Substitutions in an antibody Fv against a DUF4911 domain-containing protein

The starting design is an antibody Fv modelled against a DUF4911 domain-containing protein from Desulfatibacillum. Its heavy chain lies along a target helix and the neighboring strand, while its light chain covers adjoining strand and loop residues.

Target sequence: MECNLHKYRVDPREIHFIRFIMEACDHVAVVSTIDVKSGLISLSVPPDREEEAEEIMNSLGRSMFLDKLEDREQTP

Starting design: VH: EVQLVESGGGLVQPGGSLRLSCAASGFTVSRYGMHWVRQAPGKGLEWVASIYLREGDTYYADSVKGRFTISADTSKNTAYLQMNSLRAEDTAVYYCARTRTKYLRRASLGYWGQGTLVTVSS VL: DIQMTQSPSSLSASVGDRVTITCRASQSINLYLAWYQQKPGKAPKLLIYSADILKSGVPSRFSGSRSGTDFTLTISSLQPEDFATYYCQQTDSYPWTFGEGTKVEIK

Modelled complex:
């Protein structure tokens, strides 16, 4: 099973909380920091957990700066 | 390919009503934010309304609150703008737009239709 | 409501010029700032999102930057196809608001 990478730009001060939440949700994603200063991170997500990881990030984005970087495919 | 096609614009008298449609293809409207942005002749852009259908959230500019209603129909993959009690200042080209990425409410508008003209005049 | 003050309202430039357009937000909007290009009779086109990230397919001569609540769009070497009107937009808070626009014209 091959994990997919999803890039986000977040408030750098929130990276630890995002990692904590992902770990608390049965390690739904592994969070790697690409650039601390700009808040650039990647989430490594198993294919069968993509929807769960997306819902968590969507919920976090209600209360903190969080934007998703473009993937190669837009939809569906 | 993502496409947005607006329709339903036209000439209407003050106090009248129109319903604009935004037919979407290449994506599912329930997964994105759908927005209406208008532009009066020779003027700048003004955001009008947004819907995030999955979450059930709608947002309106103060200038249209109580008169306009944004909605979407997943079976037709179409967003709508019901415009009631129309005024001369509502005269504009109305653009339908989709957020750049899925679900995020603060994502910018990555895809736009070509617009439909609404003229409110006696 | 968040006001976006965009300047200048218009400018004249020649092909090859460096062009700078600014937007100031009336309060913090974090990095929730987008730049759009609009040509006459056409819909706006997204150039930059998250203040400084270039949308795919947009030429690298376009760039964005932020200092506090001041945001800048720069075109490093203006091309014939860049003569258009440019808008900034904040997406931090509803109602979403646009700057007044900057018309870039041939000198």
């Amino acid at each position: 099973m091959e994990c997919n990478l999803h890039k986000y730009r977040v408030d750098p001060r929130e990276i630890h909380f995002i990692r904590f939440i992902m770990e608390a949700c049965d390690h739904v994603a592994v969070v790697s920091t690409i650039d601390v200063k700009s808040g650039l991170i990647s989430l490594s997500v198993p294919p069968d957990r993509e929807e769960e990881a997306e819902e968590i990030m969507n919920s976090l984005g209600r209360s903190m700066f969080l934007d998703k970087l473009e993937d190669r495919e837009q939809t569906p | 390919e993502v496409q947005l096609v607006e329709s339903g614009g036209g000439l209407v008298q003050p106090g009248g009503s129109l319903r604009l449609s935004c037919a979407a293809s290449g994506f599912t409207v329930s997964r994105y934010g759908m927005h209406w942005v208008r532009q009066a002749p020779g003027k700048g852009l003004e955001w009008v309304a947004s819907i995030y259908l999955r979450e059930g959230d709608t947002y309106y500019a103060d200038s249209v609150k109580g008169r306009f209603t944004i909605s979407a129909d997943t079976s037709k993959n179409t967003a709508y703008l019901q415009m009631n009690s129309l005024r001369a200042e509502d005269t504009a080209v109305y653009y339908c737009a989709r957020t750049r990425t899925k679900y995020l409410r603060r994502a910018s508008l990555g895809y736009w239709g070509q617009g439909t003209l609404v003229t409110v005049s006696s | 409501d968040i006001q976006m003050t965009q300047s200048p309202s218009s400018l004249s430039a020649s092909v090859g010029d460096r062009v700078t357009i600014t937007c100031r937000a009336s309060q913090s909007i974090n990095l929730y700032l987008a730049w759009y290009q609009q040509k006459p009779g056409k819909a706006p086109k997204l150039l930059i999102y998250s203040a400084d990230i270039l949308k795919s397919g947009v030429p690298s001569r376009f760039s964005g930057s932020r200092s506090g609540t001041d945001f800048t769009l720069t075109i490093s070497s203006l091309q014939p196809e860049d003569f258009a009107t440019y808008y900034c937009q904040q997406t931090d808070s509803y109602p979403w608001t646009f700057g007044e626009g900057t018309k870039v014209e041939i000198k």

Numbering is sequential along each chain. Binder residues are marked heavy or light, and unmarked residues belong to the target. All structures and effects on binding described here are computed by a structure prediction model, and none is measured in a laboratory.

At the center, heavy Y103 and heavy L104 rest against the helix, and heavy R100 forms a salt bridge with D67. Heavy R54 pairs with E51 and E55. Light N30, light L31 and light Y32 gather around F65, while light D52 pairs with R9 and light K55 with E70. Each mutant is made from and compared with the template, meaning the best design so far.

1. What happens when heavy Y103D and heavy L104F are made together in CDR-H3? Predicted affinity decreases. Heavy Y103 lies against E54 and N58, whereas aspartate gives up that packing and puts a negative charge near E54. Phenylalanine keeps the leucine's contacts with L66 and D67 but loses N58 and K68. Repulsion and poorer packing may both contribute, and the starting design remains the template.

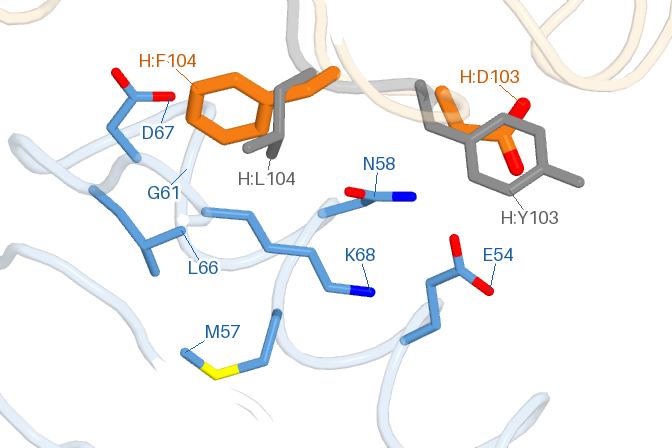
Heavy Y103D and heavy L104F near target E54, N58, L66 and D67, with old side chains gray, new ones orange and target residues blue. Here and below, any dashes link polar atoms that lie close in one sampled model; the discussion ignores those that don't recur across predictions.

2. How does the design fare with heavy T99S and heavy R105Q, also in CDR-H3? Predicted affinity is essentially unchanged. Neither threonine nor serine at heavy 99 engages the target steadily. Glutamine removes a positive charge close to R62 but makes no lasting contact, suggesting that relief of this repulsion is not enough by itself. Neither substitution is kept.

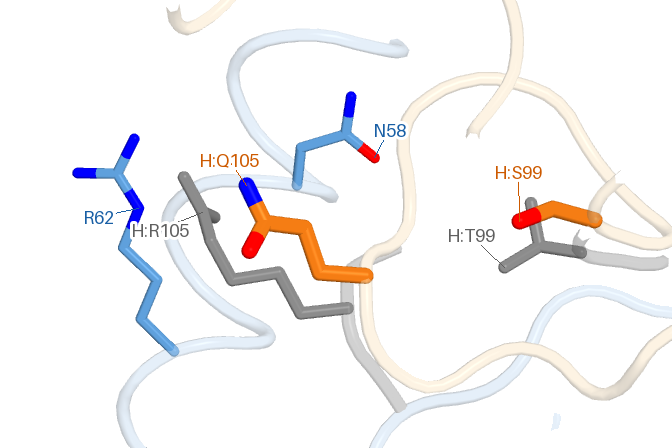
Heavy R105Q and heavy T99S with target N58 and R62.

3. What is the effect of heavy K102Y in CDR-H3 with light S50H in CDR-L2? The pair is computed to be favorable. Heavy 102 trades a salt bridge with E54 for packing against E54 and K68 and a hydrogen bond to Y8, while heavy R31 takes over the pairing with E54. Light H50 keeps the backbone hydrogen bond to R9, bonds to it further, and lies against R9, F65 and D67. Either ring could help by covering more surface. This mutant becomes the template.

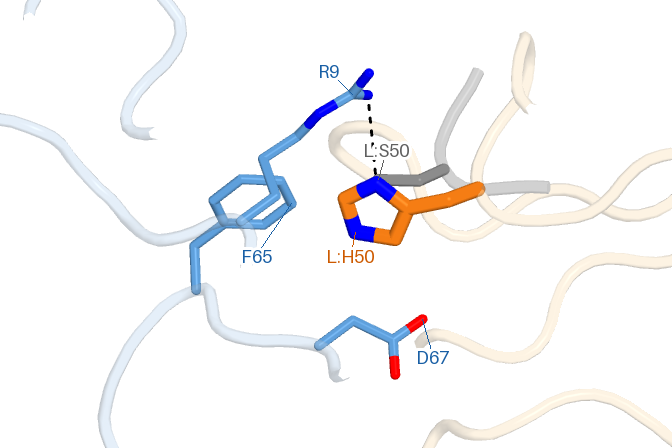
Light S50H with target R9, F65 and D67.

4. What follows from heavy Y103L in CDR-H3 and light L31M in CDR-L1? Predicted affinity decreases sharply. Leucine at heavy 103 still meets N58, as tyrosine does, but light 31 now touches F65 without reaching R9. The salt bridge from heavy R54 to E55 and the backbone bond from light H50 to R9 also disappear, so the fit may shift on both chains. The template stays.

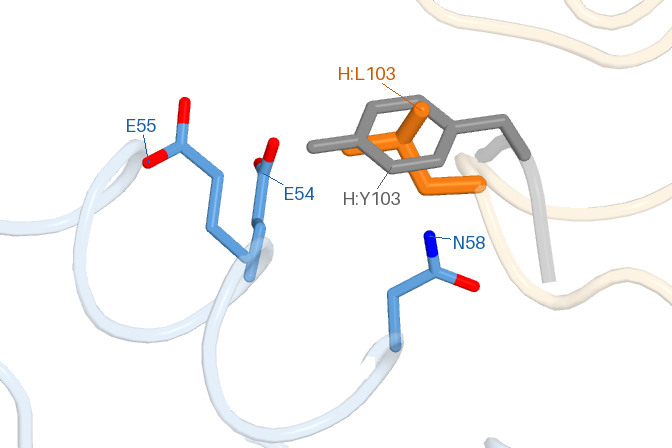
Heavy Y103L with target E54, E55 and N58.

5. How do heavy Y32H in CDR-H1 and heavy Y59M in CDR-H2 affect binding? They are computed to be strongly unfavorable and are dropped. Neither position contacts the target steadily, before or after. Elsewhere, light L31 loses R9 and heavy E55 gains a hydrogen bond to N58, but these changes do not explain so large a loss.

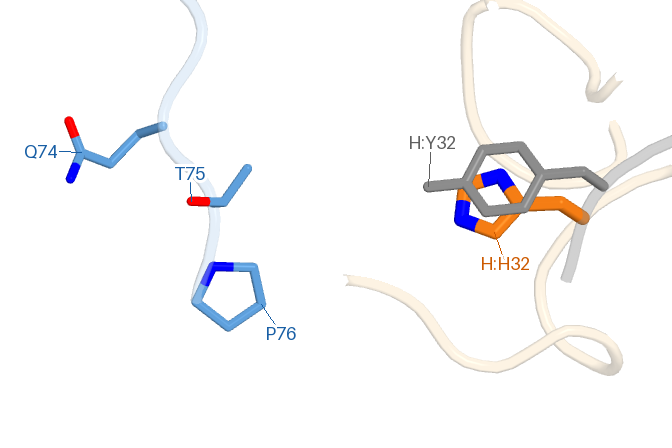
Heavy Y32H with target Q74, T75 and P76.

6. What about heavy R54F in CDR-H2 with light I53L in CDR-L2? There is a large decrease in predicted affinity. In the template, heavy R54 pairs with E55, and light I53 rests on R9 and L69. The mutant cannot be placed reliably on the target, so its contacts are unknown. Phenylalanine cannot form a salt bridge, which is one plausible cause, though leucine's different branching may also matter. Both are discarded.

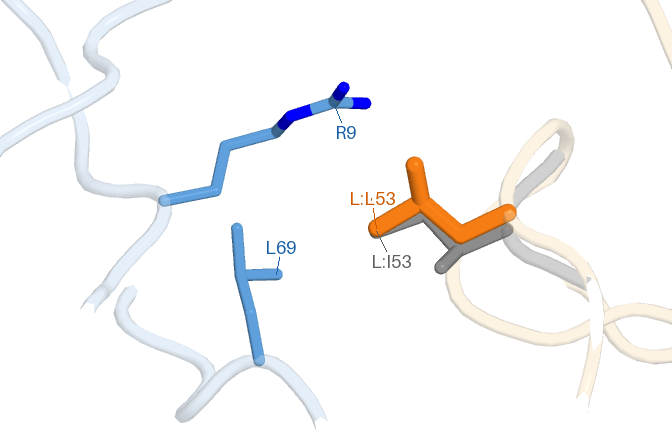
Light I53L with target R9 and L69.

7. What comes of heavy L104Y in CDR-H3 and light L31I in CDR-L1? The combination is computed to be highly unfavorable. Heavy L104 normally sits among N58, L66, D67 and K68, and light L31 touches R9 and F65. Tyrosine may fit the central site poorly, but with no trustworthy model of the mutant complex this remains a guess. The template is retained.

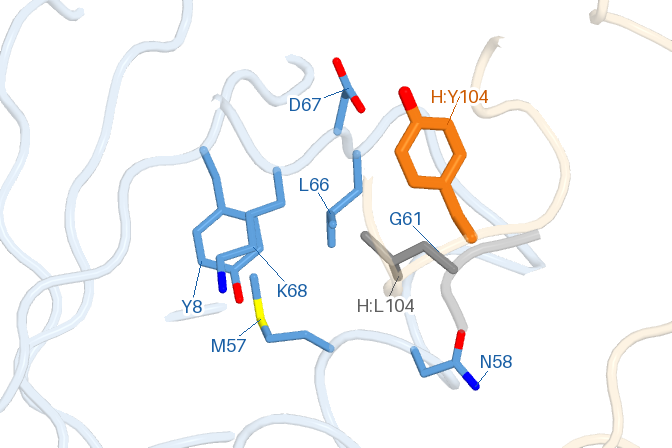
Heavy L104Y with target N58, L66, D67 and K68.

8. How does the template respond to heavy Y32F in CDR-H1 and heavy D57W in CDR-H2? Its predicted affinity decreases greatly. Heavy Y32 has no steady target partner, while heavy D57 forms a salt bridge with R62 that tryptophan cannot reproduce. The mutant's placement is uncertain, leaving the cause unresolved, and it is set aside.

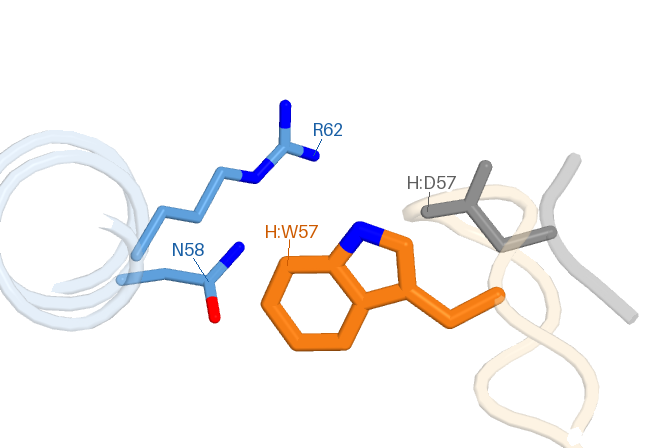
Heavy D57W with target N58 and R62.

9. What do heavy T101V and heavy R106Q do in CDR-H3? Together they are computed to be very unfavorable. In the template, heavy T101 leans on K68 and heavy R106 hydrogen-bonds to the backbone of G61. Valine removes a hydroxyl, and glutamine is shorter than arginine and uncharged, but no dependable structure shows which matters. Neither goes forward.

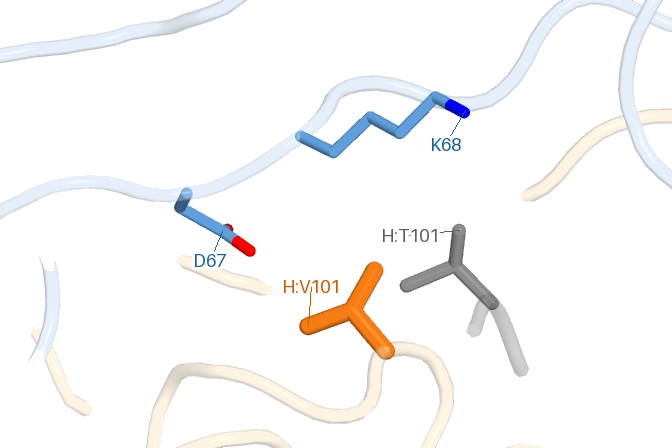
Heavy T101V with target D67 and K68.

10. Where do heavy E55N in CDR-H2 and light H50W in CDR-L2 lead? Predicted affinity decreases steeply. Heavy E55 only grazes N58 and R62, whereas light H50 fits closely against R9, F65 and D67. Tryptophan may be too bulky there, although the model settles on no reliable arrangement that could confirm this. The template stands.

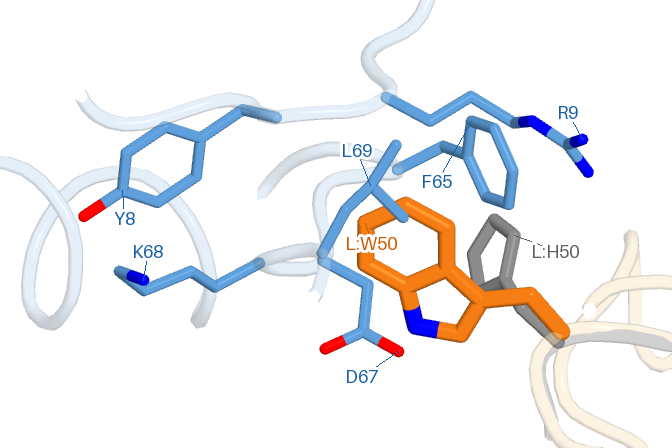
Light H50W, overlaid on the template's pose, with target R9, F65 and D67.

11. What results from heavy R105W in CDR-H3 with light K55Q in CDR-L2? This mutant is computed to be much less favorable. Tryptophan replaces the like charge near R62 with packing and bonds to the backbone of N58. However, glutamine gives up the salt bridge with E70 and scarcely reaches it. Light Y49 also loses its packing on E70, heavy R54 its bridge to E55, and light H50 its backbone bond to R9. These losses probably outweigh any local gain, and the pair is dropped.

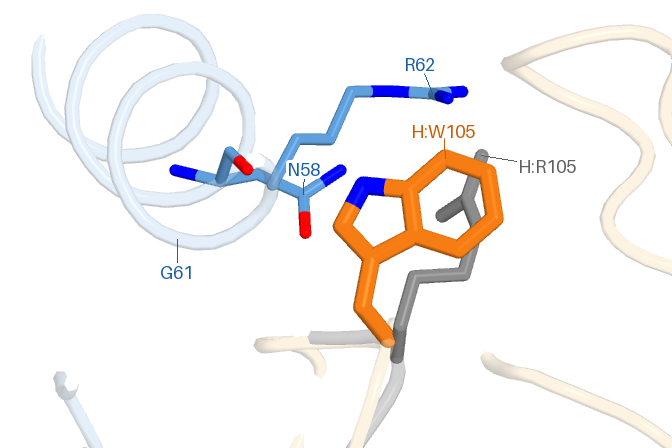
Heavy R105W with target N58, G61 and R62.

12. How do heavy R105I in CDR-H3 and light H50S in CDR-L2 fare? Predicted affinity increases. Isoleucine rests against R62, where arginine brings like charges together. Light 50 returns to serine, keeping only its backbone bond to R9. Since that position sheds contacts, isoleucine is the likelier source of the gain, though it is not tested alone. Both substitutions enter the template.

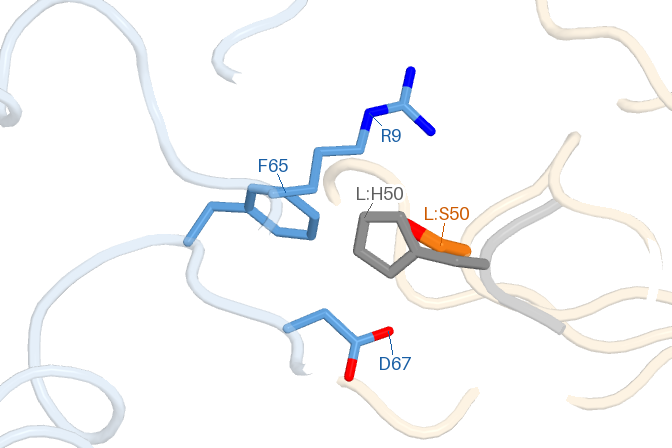
Light H50S with target R9, F65 and D67.

13. What changes with heavy A107R in CDR-H3 and light I53V in CDR-L2? The pair is computed to be strongly unfavorable. Unlike alanine, arginine reaches the target, pairing with D67 and bonding to the backbone of L66, while valine preserves the contact with L69. Yet heavy R54 loses E51, heavy Y102 loses its bond to Y8, and light L31 loses R9. Accommodating the long arginine may disturb the wider interface. The template is unchanged.

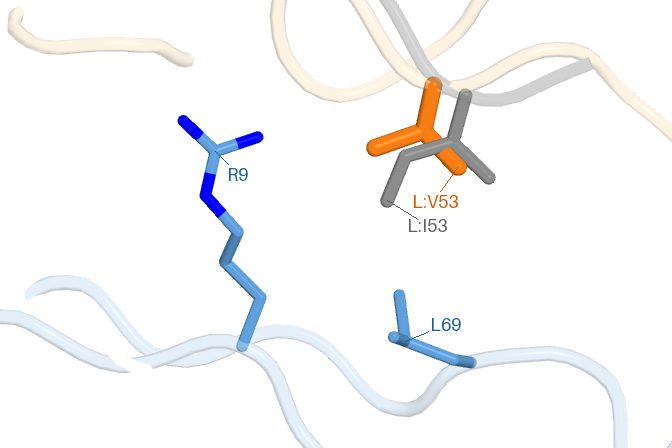
Light I53V with target R9 and L69.

14. What is the outcome of heavy R31K in CDR-H1 and heavy R106W in CDR-H3? Predicted affinity decreases by a wide margin. Lysine keeps the positive charge but not the salt bridge with E54, perhaps because its reach is shorter. Tryptophan lies against G61 and R62 without the arginine's bond to the G61 backbone, and heavy Y102 loses its bond to Y8. Either substitution could be responsible, and neither is kept.

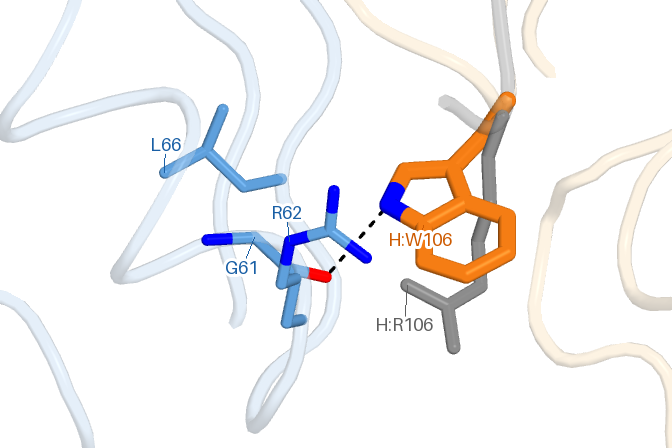
Heavy R106W with target G61, R62 and L66.

15. How does binding respond to heavy G26Y in CDR-H1 and heavy D57S in CDR-H2? Predicted affinity stays about level. Heavy 26 makes no steady contact in either form. Serine loses the salt bridge with R62, but heavy E55 picks up that pairing and bonds to N58, which may compensate. The template is kept.

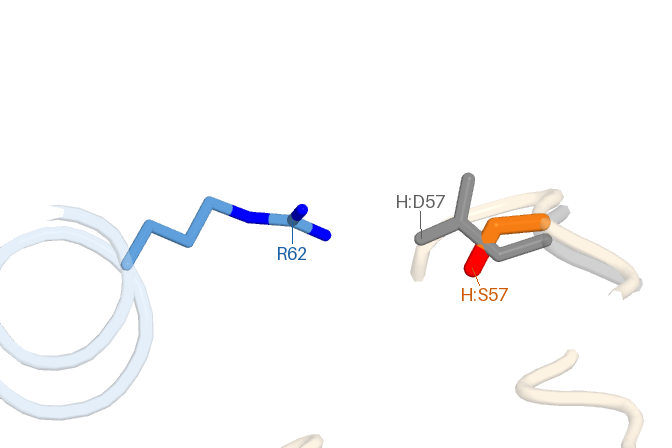
Heavy D57S with target R62.

The best design overall is mutant 12, whose predicted affinity is far above that of the start. With light S50 restored, it differs from the start only by heavy K102Y and heavy R105I, and its interface is modelled with confidence.

Final design: VH: EVQLVESGGGLVQPGGSLRLSCAASGFTVSRYGMHWVRQAPGKGLEWVASIYLREGDTYYADSVKGRFTISADTSKNTAYLQMNSLRAEDTAVYYCARTRTYYLIRASLGYWGQGTLVTVSS VL: DIQMTQSPSSLSASVGDRVTITCRASQSINLYLAWYQQKPGKAPKLLIYSADILKSGVPSRFSGSRSGTDFTLTISSLQPEDFATYYCQQTDSYPWTFGEGTKVEIK

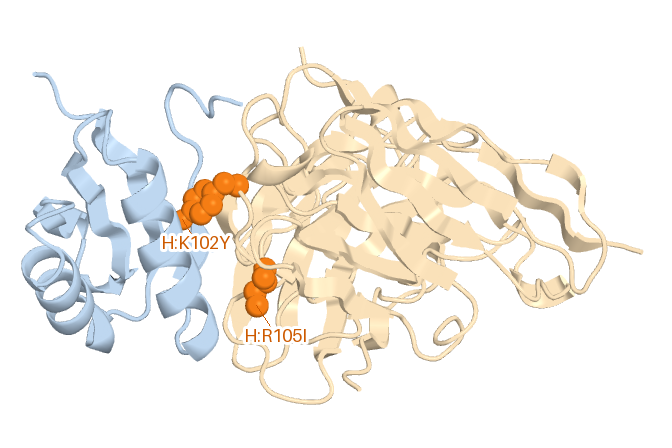
The final complex, with the target pale blue, the binder pale orange, and heavy K102Y and heavy R105I as orange spheres.

For this target, the predictions favor a CDR-H3 that packs across the helix and strand: tyrosine at heavy 102 reaching Y8, E54 and K68, tyrosine at heavy 103 on N58, leucine at heavy 104, and a compact nonpolar side chain at heavy 105 against R62. In the light chain, they favor light N30, light L31 and light Y32 around F65, with light Y49 and light I53 on L69. A small serine suffices at light 50.

Complementary charges surround that packing. Heavy R31, heavy R54, heavy R100 and light K55 meet the target's acidic residues, and light D52 meets R9, while heavy R106 bonds to the backbone of G61. An acid at either heavy 57 or heavy 55 appears able to serve R62.

The predictions argue against an acid beside E54, aromatic rings at heavy 104, tryptophan at light 50, and new contacts gained at the expense of established polar ones. Mutants altering heavy Y32, light L31 or light I53 also fare poorly, even when the change is conservative. Because the substitutions come in pairs, each of these preferences is an inference about an individual position.